The target is a HIT domain-containing protein from Actinomycetes.

Target sequence: MREDASLNSVQRENDTCYVRLDNYPAAEGHVEVVPKRHVVSFFELTPREVLDAYALLVESQAELNSTHQPDGYTIGVNEGRAAGRTIDHLHIHLVPRHDGDVADPRGGIRQVLPGPSPDEWAG

Starting nanobody, numbered sequentially along the chain: EVQLVESGGGLVQPGRSLTLSCAASGFTVSKYITGWYRQAPGKQRELVAAIFRSVSIEADSVKGRFTISRDNAKNSIYLQMNSLRPEDTALYYCAAEHVSRPGLGYWGQGTQVTVSS

This is the structural model for those sequences.
Amino acid sequence: MREDASLNSVQRENDTCYVRLDNYPAAEGHVEVVPKRHVVSFFELTPREVLDAYALLVESQAELNSTHQPDGYTIGVNEGRAAGRTIDHLHIHLVPRHDGDVADPRGGIRQVLPGPSPDEWAG
Amino acid sequence: EVQLVESGGGLVQPGRSLTLSCAASGFTVSKYITGWYRQAPGKQRELVAAIFRSVSIEADSVKGRFTISRDNAKNSIYLQMNSLRPEDTALYYCAAEHVSRPGLGYWGQGTQVTVSS
Repeated sequence: MREDASLNSVQRENDTCYVRLDNYPAAEGHVEVVPKRHVVSFFELTPREVLDAYALLVESQAELNSTHQPDGYTIGVNEGRAAGRTIDHLHIHLVPRHDGDVADPRGGIRQVLPGPSPDEWAG
Repeated sequence: EVQLVESGGGLVQPGRSLTLSCAASGFTVSKYITGWYRQAPGKQRELVAAIFRSVSIEADSVKGRFTISRDNAKNSIYLQMNSLRPEDTALYYCAAEHVSRPGLGYWGQGTQVTVSS
């Protein structure tokens, strides 16, 4: 049964994957590409699932360009509990980004861990 | 009118090569997940190779031997089949599948490939 609210927010799908709105969006327009098969790890996707997921990311990005005019995107997967996975089903996040949405966006994914300031390595 | 027209099939000896072509009209091939499927007598139709933008995949049974490509200027896709084996004998179909509407797509009529001594 569709007891999970996230399953009721499906926007698009193809043979092996679908796109849904994120239940706790990091930004307006934040969506996830999710395989239909129960697979936990990005590295266990079949070749067809990789192709289908990519196709949905491309189409979702084109739609978000039209509806939200973002200046960029953050795309990622929380692979494993140490990387923040809370649900044992793969989600590929697509997060539209706008200039000014954070004070200093430099480094992007590096900011998930403590490390050198962008001023130290970006000049 | 939408059409996919396959060509290039035929009878070949094992170990030889063939190139299949699929010319599309009535739609833009690069906007679809496009590919080749095959069906041998008494077997289910199976994916051989597919391509979308710059990403392509091949079935395990043909990996390293078959290569899919697309020419957007000619609105066509191709299947280069090297090192052909008797088990590659099948009717080969070109297909274009909608990126985000399942079941919405186009199929050709197929071209026969027969690999025999």

Nothing here rests on measurement; every structure and every effect on binding is a computed prediction.

## Step 1: V99Y

With V99Y, predicted binding weakens sharply. In the starting design, V99 of CDR3 rests against A55 and E59 on a target helix, while a backbone hydrogen bond links it to N14 in a target loop. The tyrosine variant cannot be placed reliably on the target, which suggests that the ring is too large for this spot. The starting design remains the current lead.

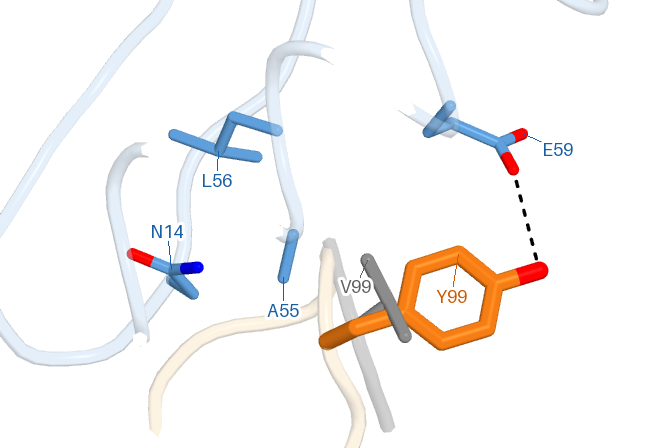
V99Y beside target N14, A55, L56 and E59, with the old side chain in gray, the new one in orange and target residues in blue. Only one of the repeated predictions is pictured each time, with dashes for its possible hydrogen bonds; the text goes by what most predictions agree on, which may be fewer bonds.

## Step 2: V29L

With V29L, modelled binding comes out stronger than for the current lead. Neither valine nor leucine at this CDR1 position keeps steady contact with the target, so the contacts do not explain the gain. An indirect effect on the shape of the loop is possible. V29L is carried forward.

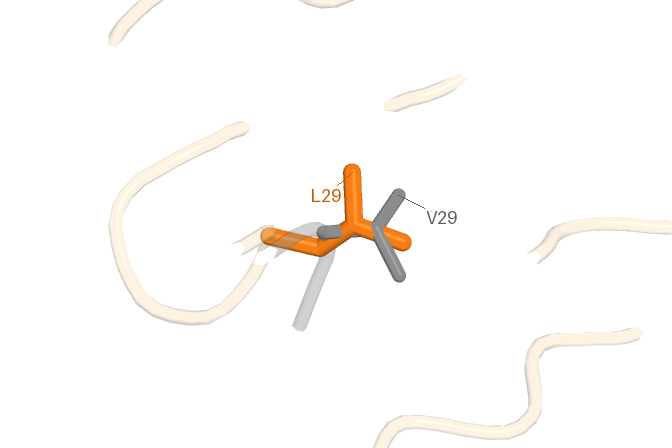
V29L, with no target residue near enough to be drawn.

## Step 3: S100R

The S100R variant's predicted affinity sinks far below that of the current lead. S100, in CDR3, lies against target R12 and hydrogen-bonds to target E59. Arginine might in principle pair with the glutamate, but no dependable binding arrangement emerges. A long, positive side chain may be both crowded and repelled next to R12. Serine stays.

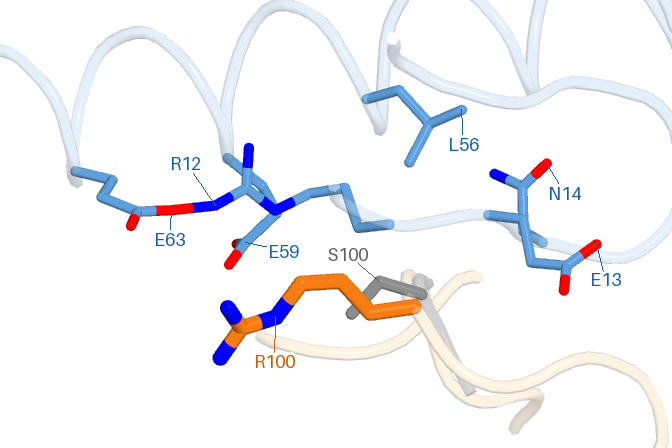
S100R among target R12, E13, N14, L56, E59 and E63.

## Step 4: F52Y

With F52Y, computed binding holds steady. F52 of CDR2 covers a hydrophobic patch on the target helix formed by L51, Y54, A55 and V58, and tyrosine covers the same residues. The hydrogen bond from binder S100 to target E59 drops out, at no evident net cost. The added hydroxyl brings no advantage, and phenylalanine is kept.

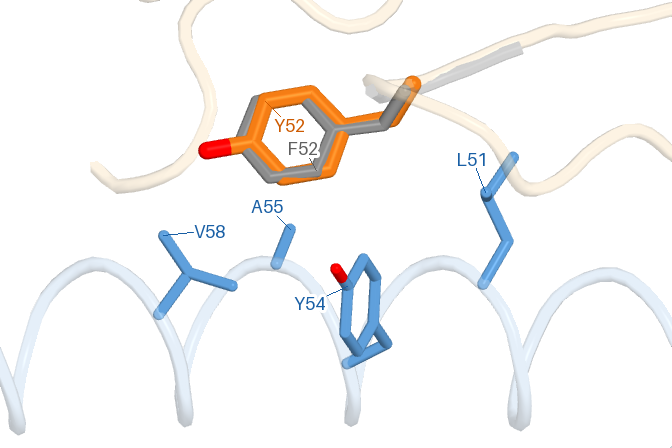
F52Y against target L51, Y54, A55 and V58.

## Step 5: F52N

With F52N, predicted binding comes out far weaker than for the current lead. A small polar amide replaces the ring that covers target L51, Y54, A55 and V58, and the binder's placement becomes uncertain. Since tyrosine is tolerated, the likely requirement is a broad, mostly nonpolar face against the helix. The mutation is dropped.

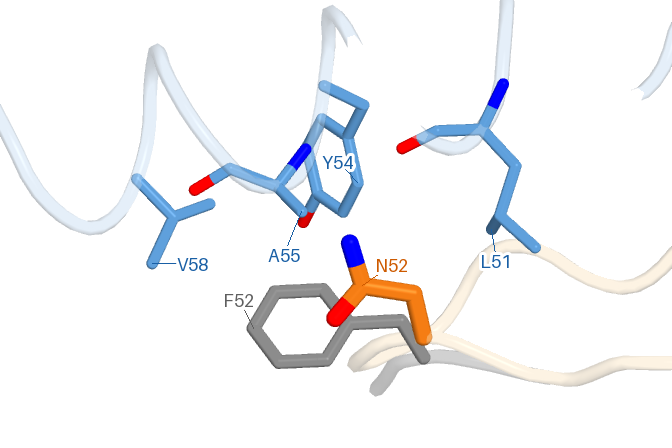
F52N laid onto the earlier design's pose, near target L51, Y54, A55 and V58.

## Step 6: V55L

The V55L variant's affinity is predicted to rise above that of the current lead. V55, in CDR2, touches target L51 and Y54; leucine keeps both and also reaches target V50. The longer side chain plausibly buries more of the helix's nonpolar surface. V55L joins V29L in the current lead.

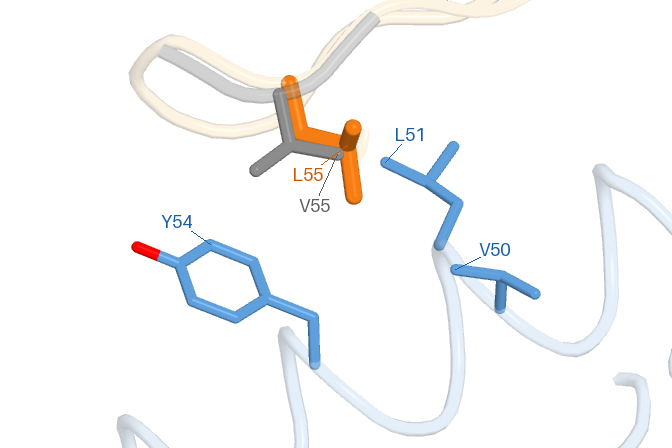
V55L beside target V50, L51 and Y54.

## Step 7: I33L

With I33L, modelled binding weakens. In the current lead, I33 of CDR1 sits against target L51, D52 and A55. Leucine keeps L51 and A55 but loses D52, while binder P102 gains contact with target N14. The two side chains are isomers, so the position of the branch probably matters to the fit. Isoleucine is retained.

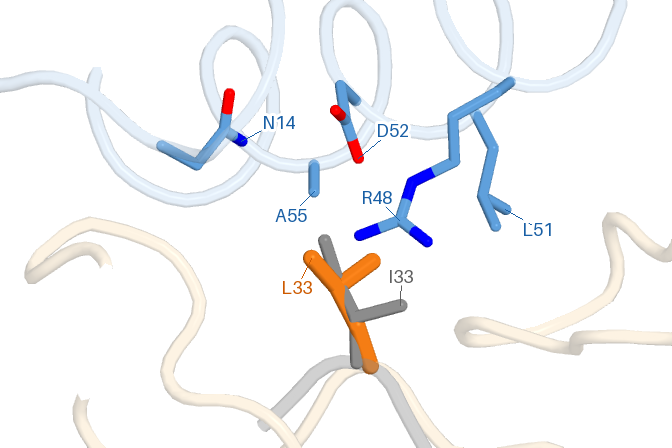
I33L with target N14, R48, L51, D52 and A55.

## Step 8: V99Y

With V99Y, now on top of V29L+V55L, predicted binding comes out far weaker than for the current lead. Tyrosine still touches target E59, but gives up valine's contact with target A55 and its backbone hydrogen bond to target N14. The neighbouring binder residue, S100, also loses its bond to E59. The ring seems to push this part of CDR3 out of place, and valine stays.

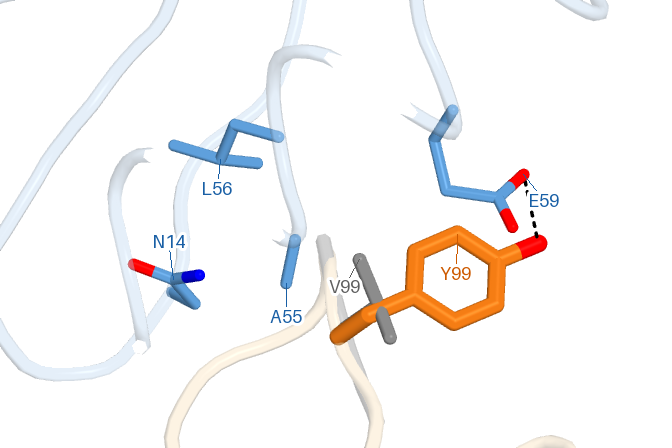
V99Y near target N14, A55, L56 and E59.

## Step 9: I57T

The I57T variant's computed affinity falls below that of the current lead. I57 of CDR2 spans target P47, R48 and L51, whereas the smaller, more polar threonine meets only P47. The hydrogen bond from binder framework residue Y37 to R48 also disappears, suggesting that isoleucine helps hold the arginine in position. The mutation is not kept.

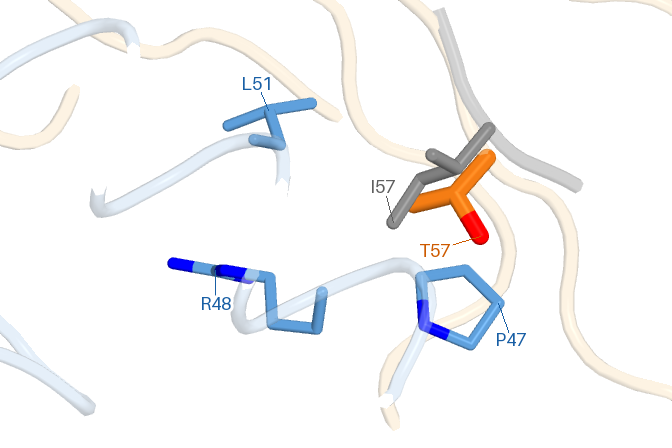
I57T beside target P47, R48 and L51.

## Step 10: P102H

With P102H, predicted binding improves. In the current lead, P102 of CDR3 touches only target E13. Histidine lies against both E13 and N14 and forms a backbone-to-backbone hydrogen bond with E13, while binder V99 gains contact with target L56. Proline has no amide hydrogen and restricts the backbone, so replacing it may free CDR3 to pair with the target loop. P102H is carried forward.

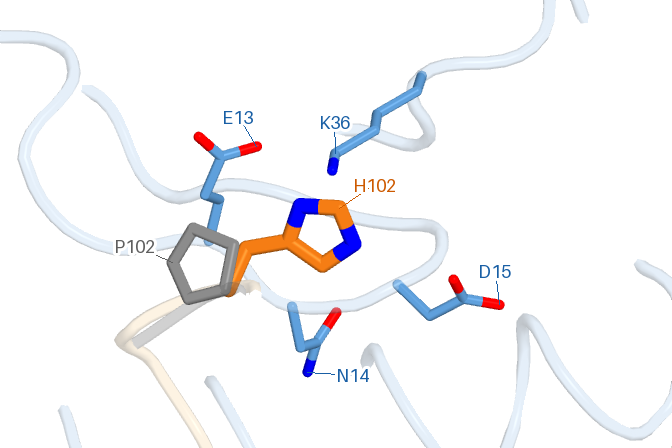
P102H with target E13, N14, D15 and K36.

## Step 11: R53S

With R53S, modelled binding comes out about equal to that of the current lead. R53 of CDR2 leans on target Y54 and V58, while serine only grazes Y54; binder I33 meanwhile picks up target D52. The arginine's contacts and charge appear to contribute little, a reminder that a residue can touch the target without being essential. The current lead is unchanged.

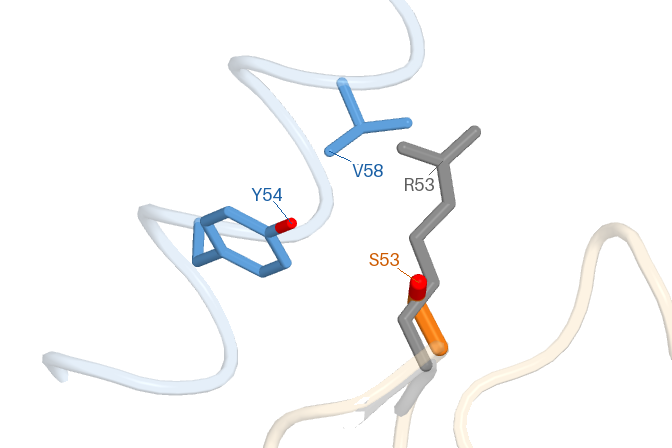
R53S next to target Y54 and V58.

## Step 12: I57Y

The I57Y variant's affinity is expected to sink below that of the current lead. Tyrosine keeps target P47 and R48 but loses L51. The bond from binder Y37 to target R48 goes too, as does the contact of binder L55 with target V50. New contacts, from binder I33 to target N14 and binder L47 to target R48, do not compensate. Taken with threonine, this points to a site suited to a medium-sized aliphatic group, and isoleucine stays.

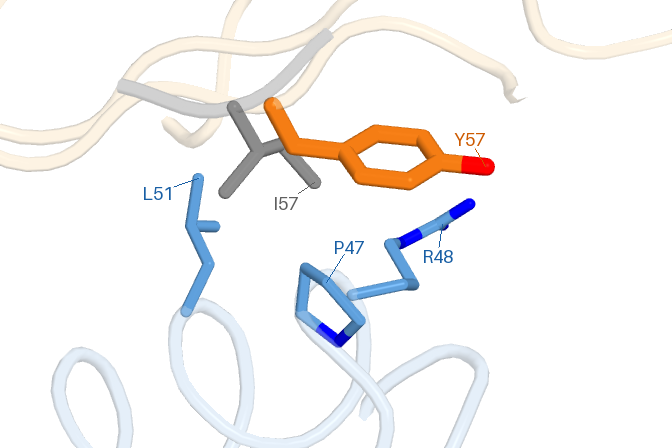
I57Y against target P47, R48 and L51.

## Step 13: R101L

With R101L, predicted binding holds steady. R101 of CDR3 engages target E13 through a hydrogen bond between backbones, which leucine also makes, although binder L55 loses touch with target Y54. A main-chain interaction would explain why so different a side chain matters so little. Arginine remains in the current lead.

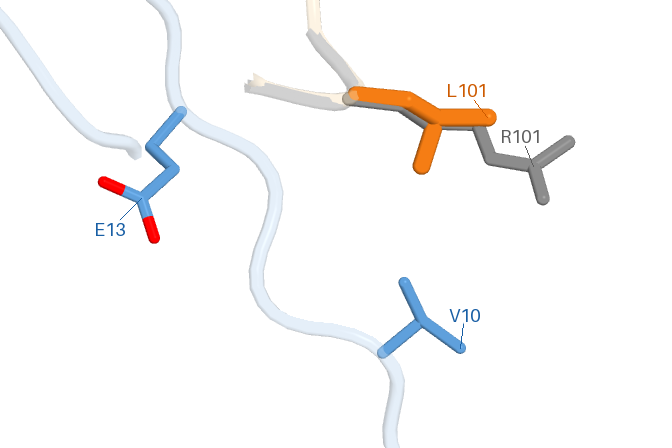
R101L near target V10 and E13.

## Step 14: V99G

With V99G, computed binding comes out far weaker than for the current lead. Valine's contacts with target A55, L56 and E59 and its bond to N14 give way to backbone hydrogen bonds with target R12 and E59. Binder S100 loses its hold on R12 and E59, and binder R101 its bond to target E13. Gains by binder I33 at target D52, and by binder E97 at target N14 and D15, do not offset this. Valine is kept: it seems to fill a space that glycine leaves empty and tyrosine overfills.

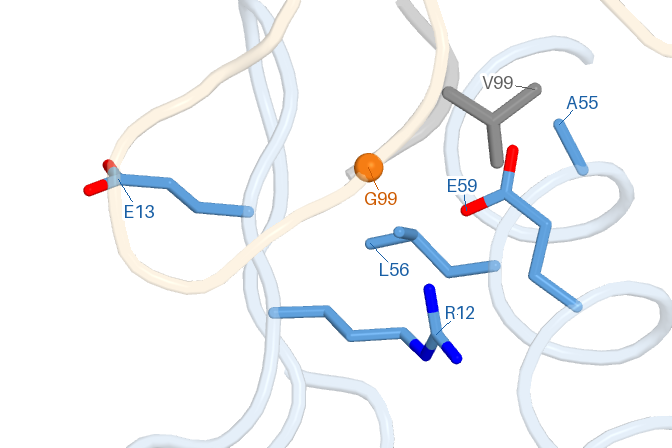
V99G among target R12, E13, A55, L56 and E59.

## Step 15: S100K

The S100K variant's predicted affinity drops far below that of the current lead. Lysine keeps serine's backbone bond with target E13 but loses the R12 contact and the E59 hydrogen bond. Backbone bonds from binder V99 to target N14 and binder H102 to target E13 also break, and binder E97 comes close to the like-charged target D52. As with arginine, a long cationic side chain appears unable to stand in for a compact hydroxyl. Serine is retained.

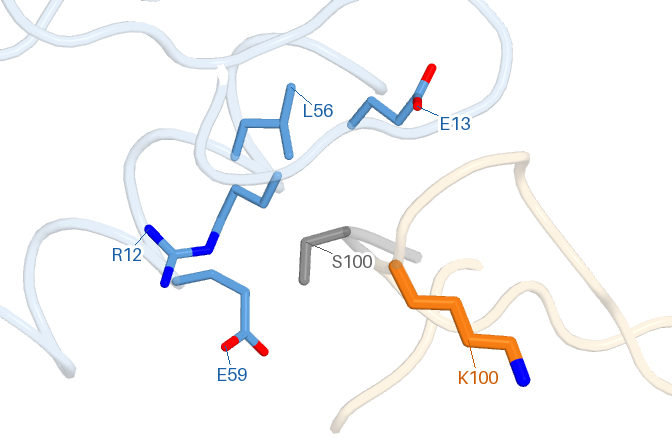
S100K with target R12, E13, L56 and E59.

## Step 16: I51L

With I51L, modelled binding is essentially unchanged. Whether isoleucine or leucine, this CDR2 residue only brushes the target's own L51. The same swap is costly at binder position 33, probably because side-chain shape matters more where contact is close. The mutation is not adopted.

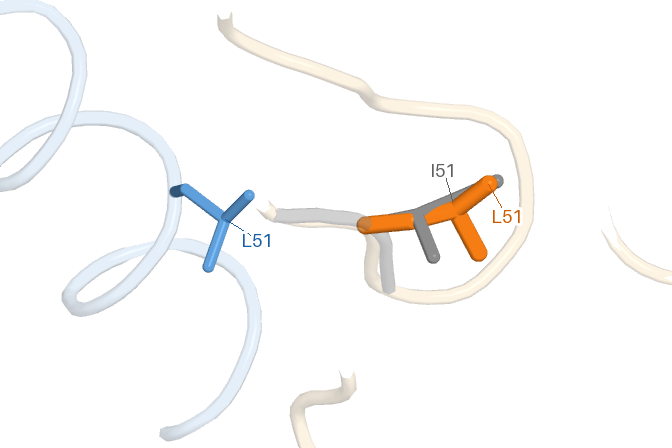
The binder mutation I51L near target L51.

## Step 17: H102Y

With H102Y, predicted binding comes out level with that of the current lead. Tyrosine preserves the backbone bond with target E13 and the contacts with E13 and N14, and extends to target D15 without evident benefit. This fits the idea that the advantage over proline comes from something both residues share, such as a free backbone amide or a flat ring. Histidine stays.

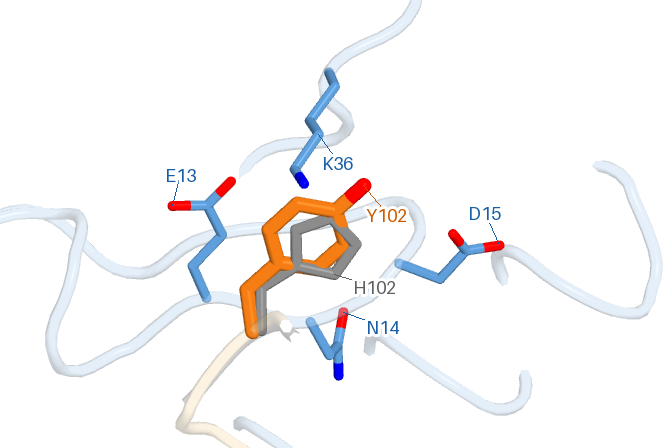
H102Y beside target E13, N14, D15 and K36.

## Step 18: I33W

The I33W variant's computed affinity sinks far below that of the current lead. Isoleucine nestles against target L51 and A55, whereas tryptophan leaves the binder with no trustworthy placement. The indole is probably too bulky for a site where even leucine fits less well. The mutation is discarded.

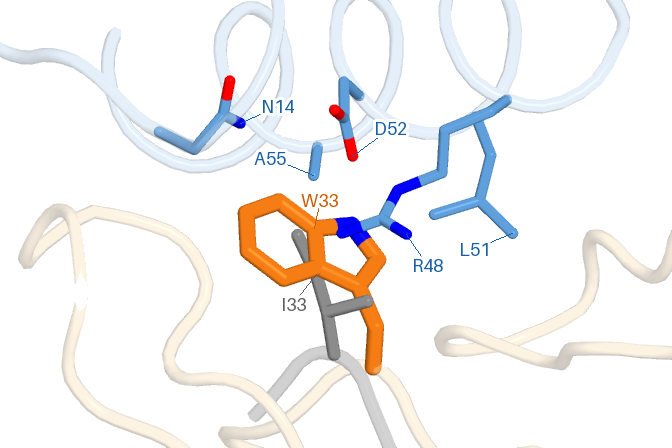
I33W among target N14, R48, L51, D52 and A55.

## Step 19: L55V

With L55V, which reverses step 6, predicted binding holds steady. Valine gives up target V50 but keeps L51 and Y54. Leucine's earlier advantage does not show now that P102H is present, and the contacts do not say why; it may be modest or depend on the rest of the binder. The current lead keeps leucine.

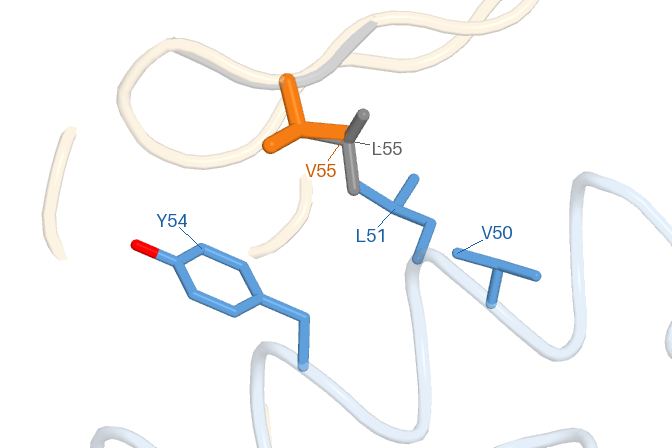
L55V against target V50, L51 and Y54.

## The final design

The best design overall carries V29L+V55L+P102H. It is predicted to bind far better than the starting nanobody, and its interface is modelled with confidence.

Final sequence: EVQLVESGGGLVQPGRSLTLSCAASGFTLSKYITGWYRQAPGKQRELVAAIFRSLSIEADSVKGRFTISRDNAKNSIYLQMNSLRPEDTALYYCAAEHVSRHGLGYWGQGTQVTVSS

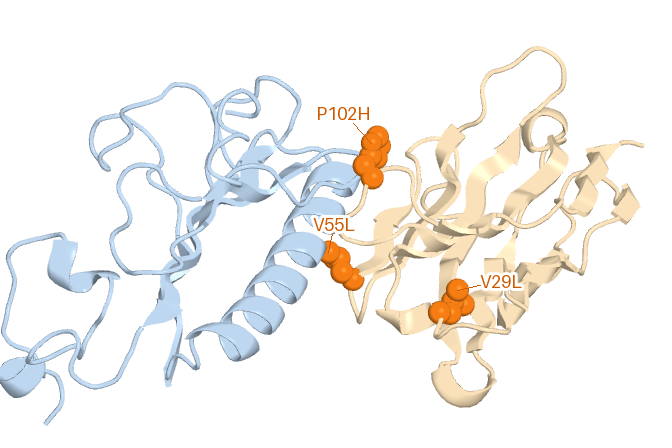
The whole final complex, with the target in pale blue, the binder in pale orange and the side chains that differ from the start as orange spheres.

## What the target favors

Along the target helix from P47 to E59, the predictions favor closely fitted hydrophobic side chains: isoleucine at binder positions 33 and 57, an aromatic ring at 52, and leucine or valine at 55. Binder Y37 and E97 hold target R48 through a hydrogen bond and a salt bridge, though neither is tested by mutation.

Where the helix meets the target loop from R12 to N14, they favor a compact valine at binder position 99, a serine at 100 within reach of target E59, and histidine or tyrosine at 102, with the CDR3 backbone bonded to target E13. Leucine at binder position 29 helps without steady contact, while 51, 53 and 101 tolerate the substitutions tried.

The binder changes with the largest predicted costs are bulky rings at 33 or 99, glycine at 99, a small polar residue at 52 and long positive side chains at 100. Leucine at 33 and threonine or tyrosine at 57 cost less, but are also best avoided.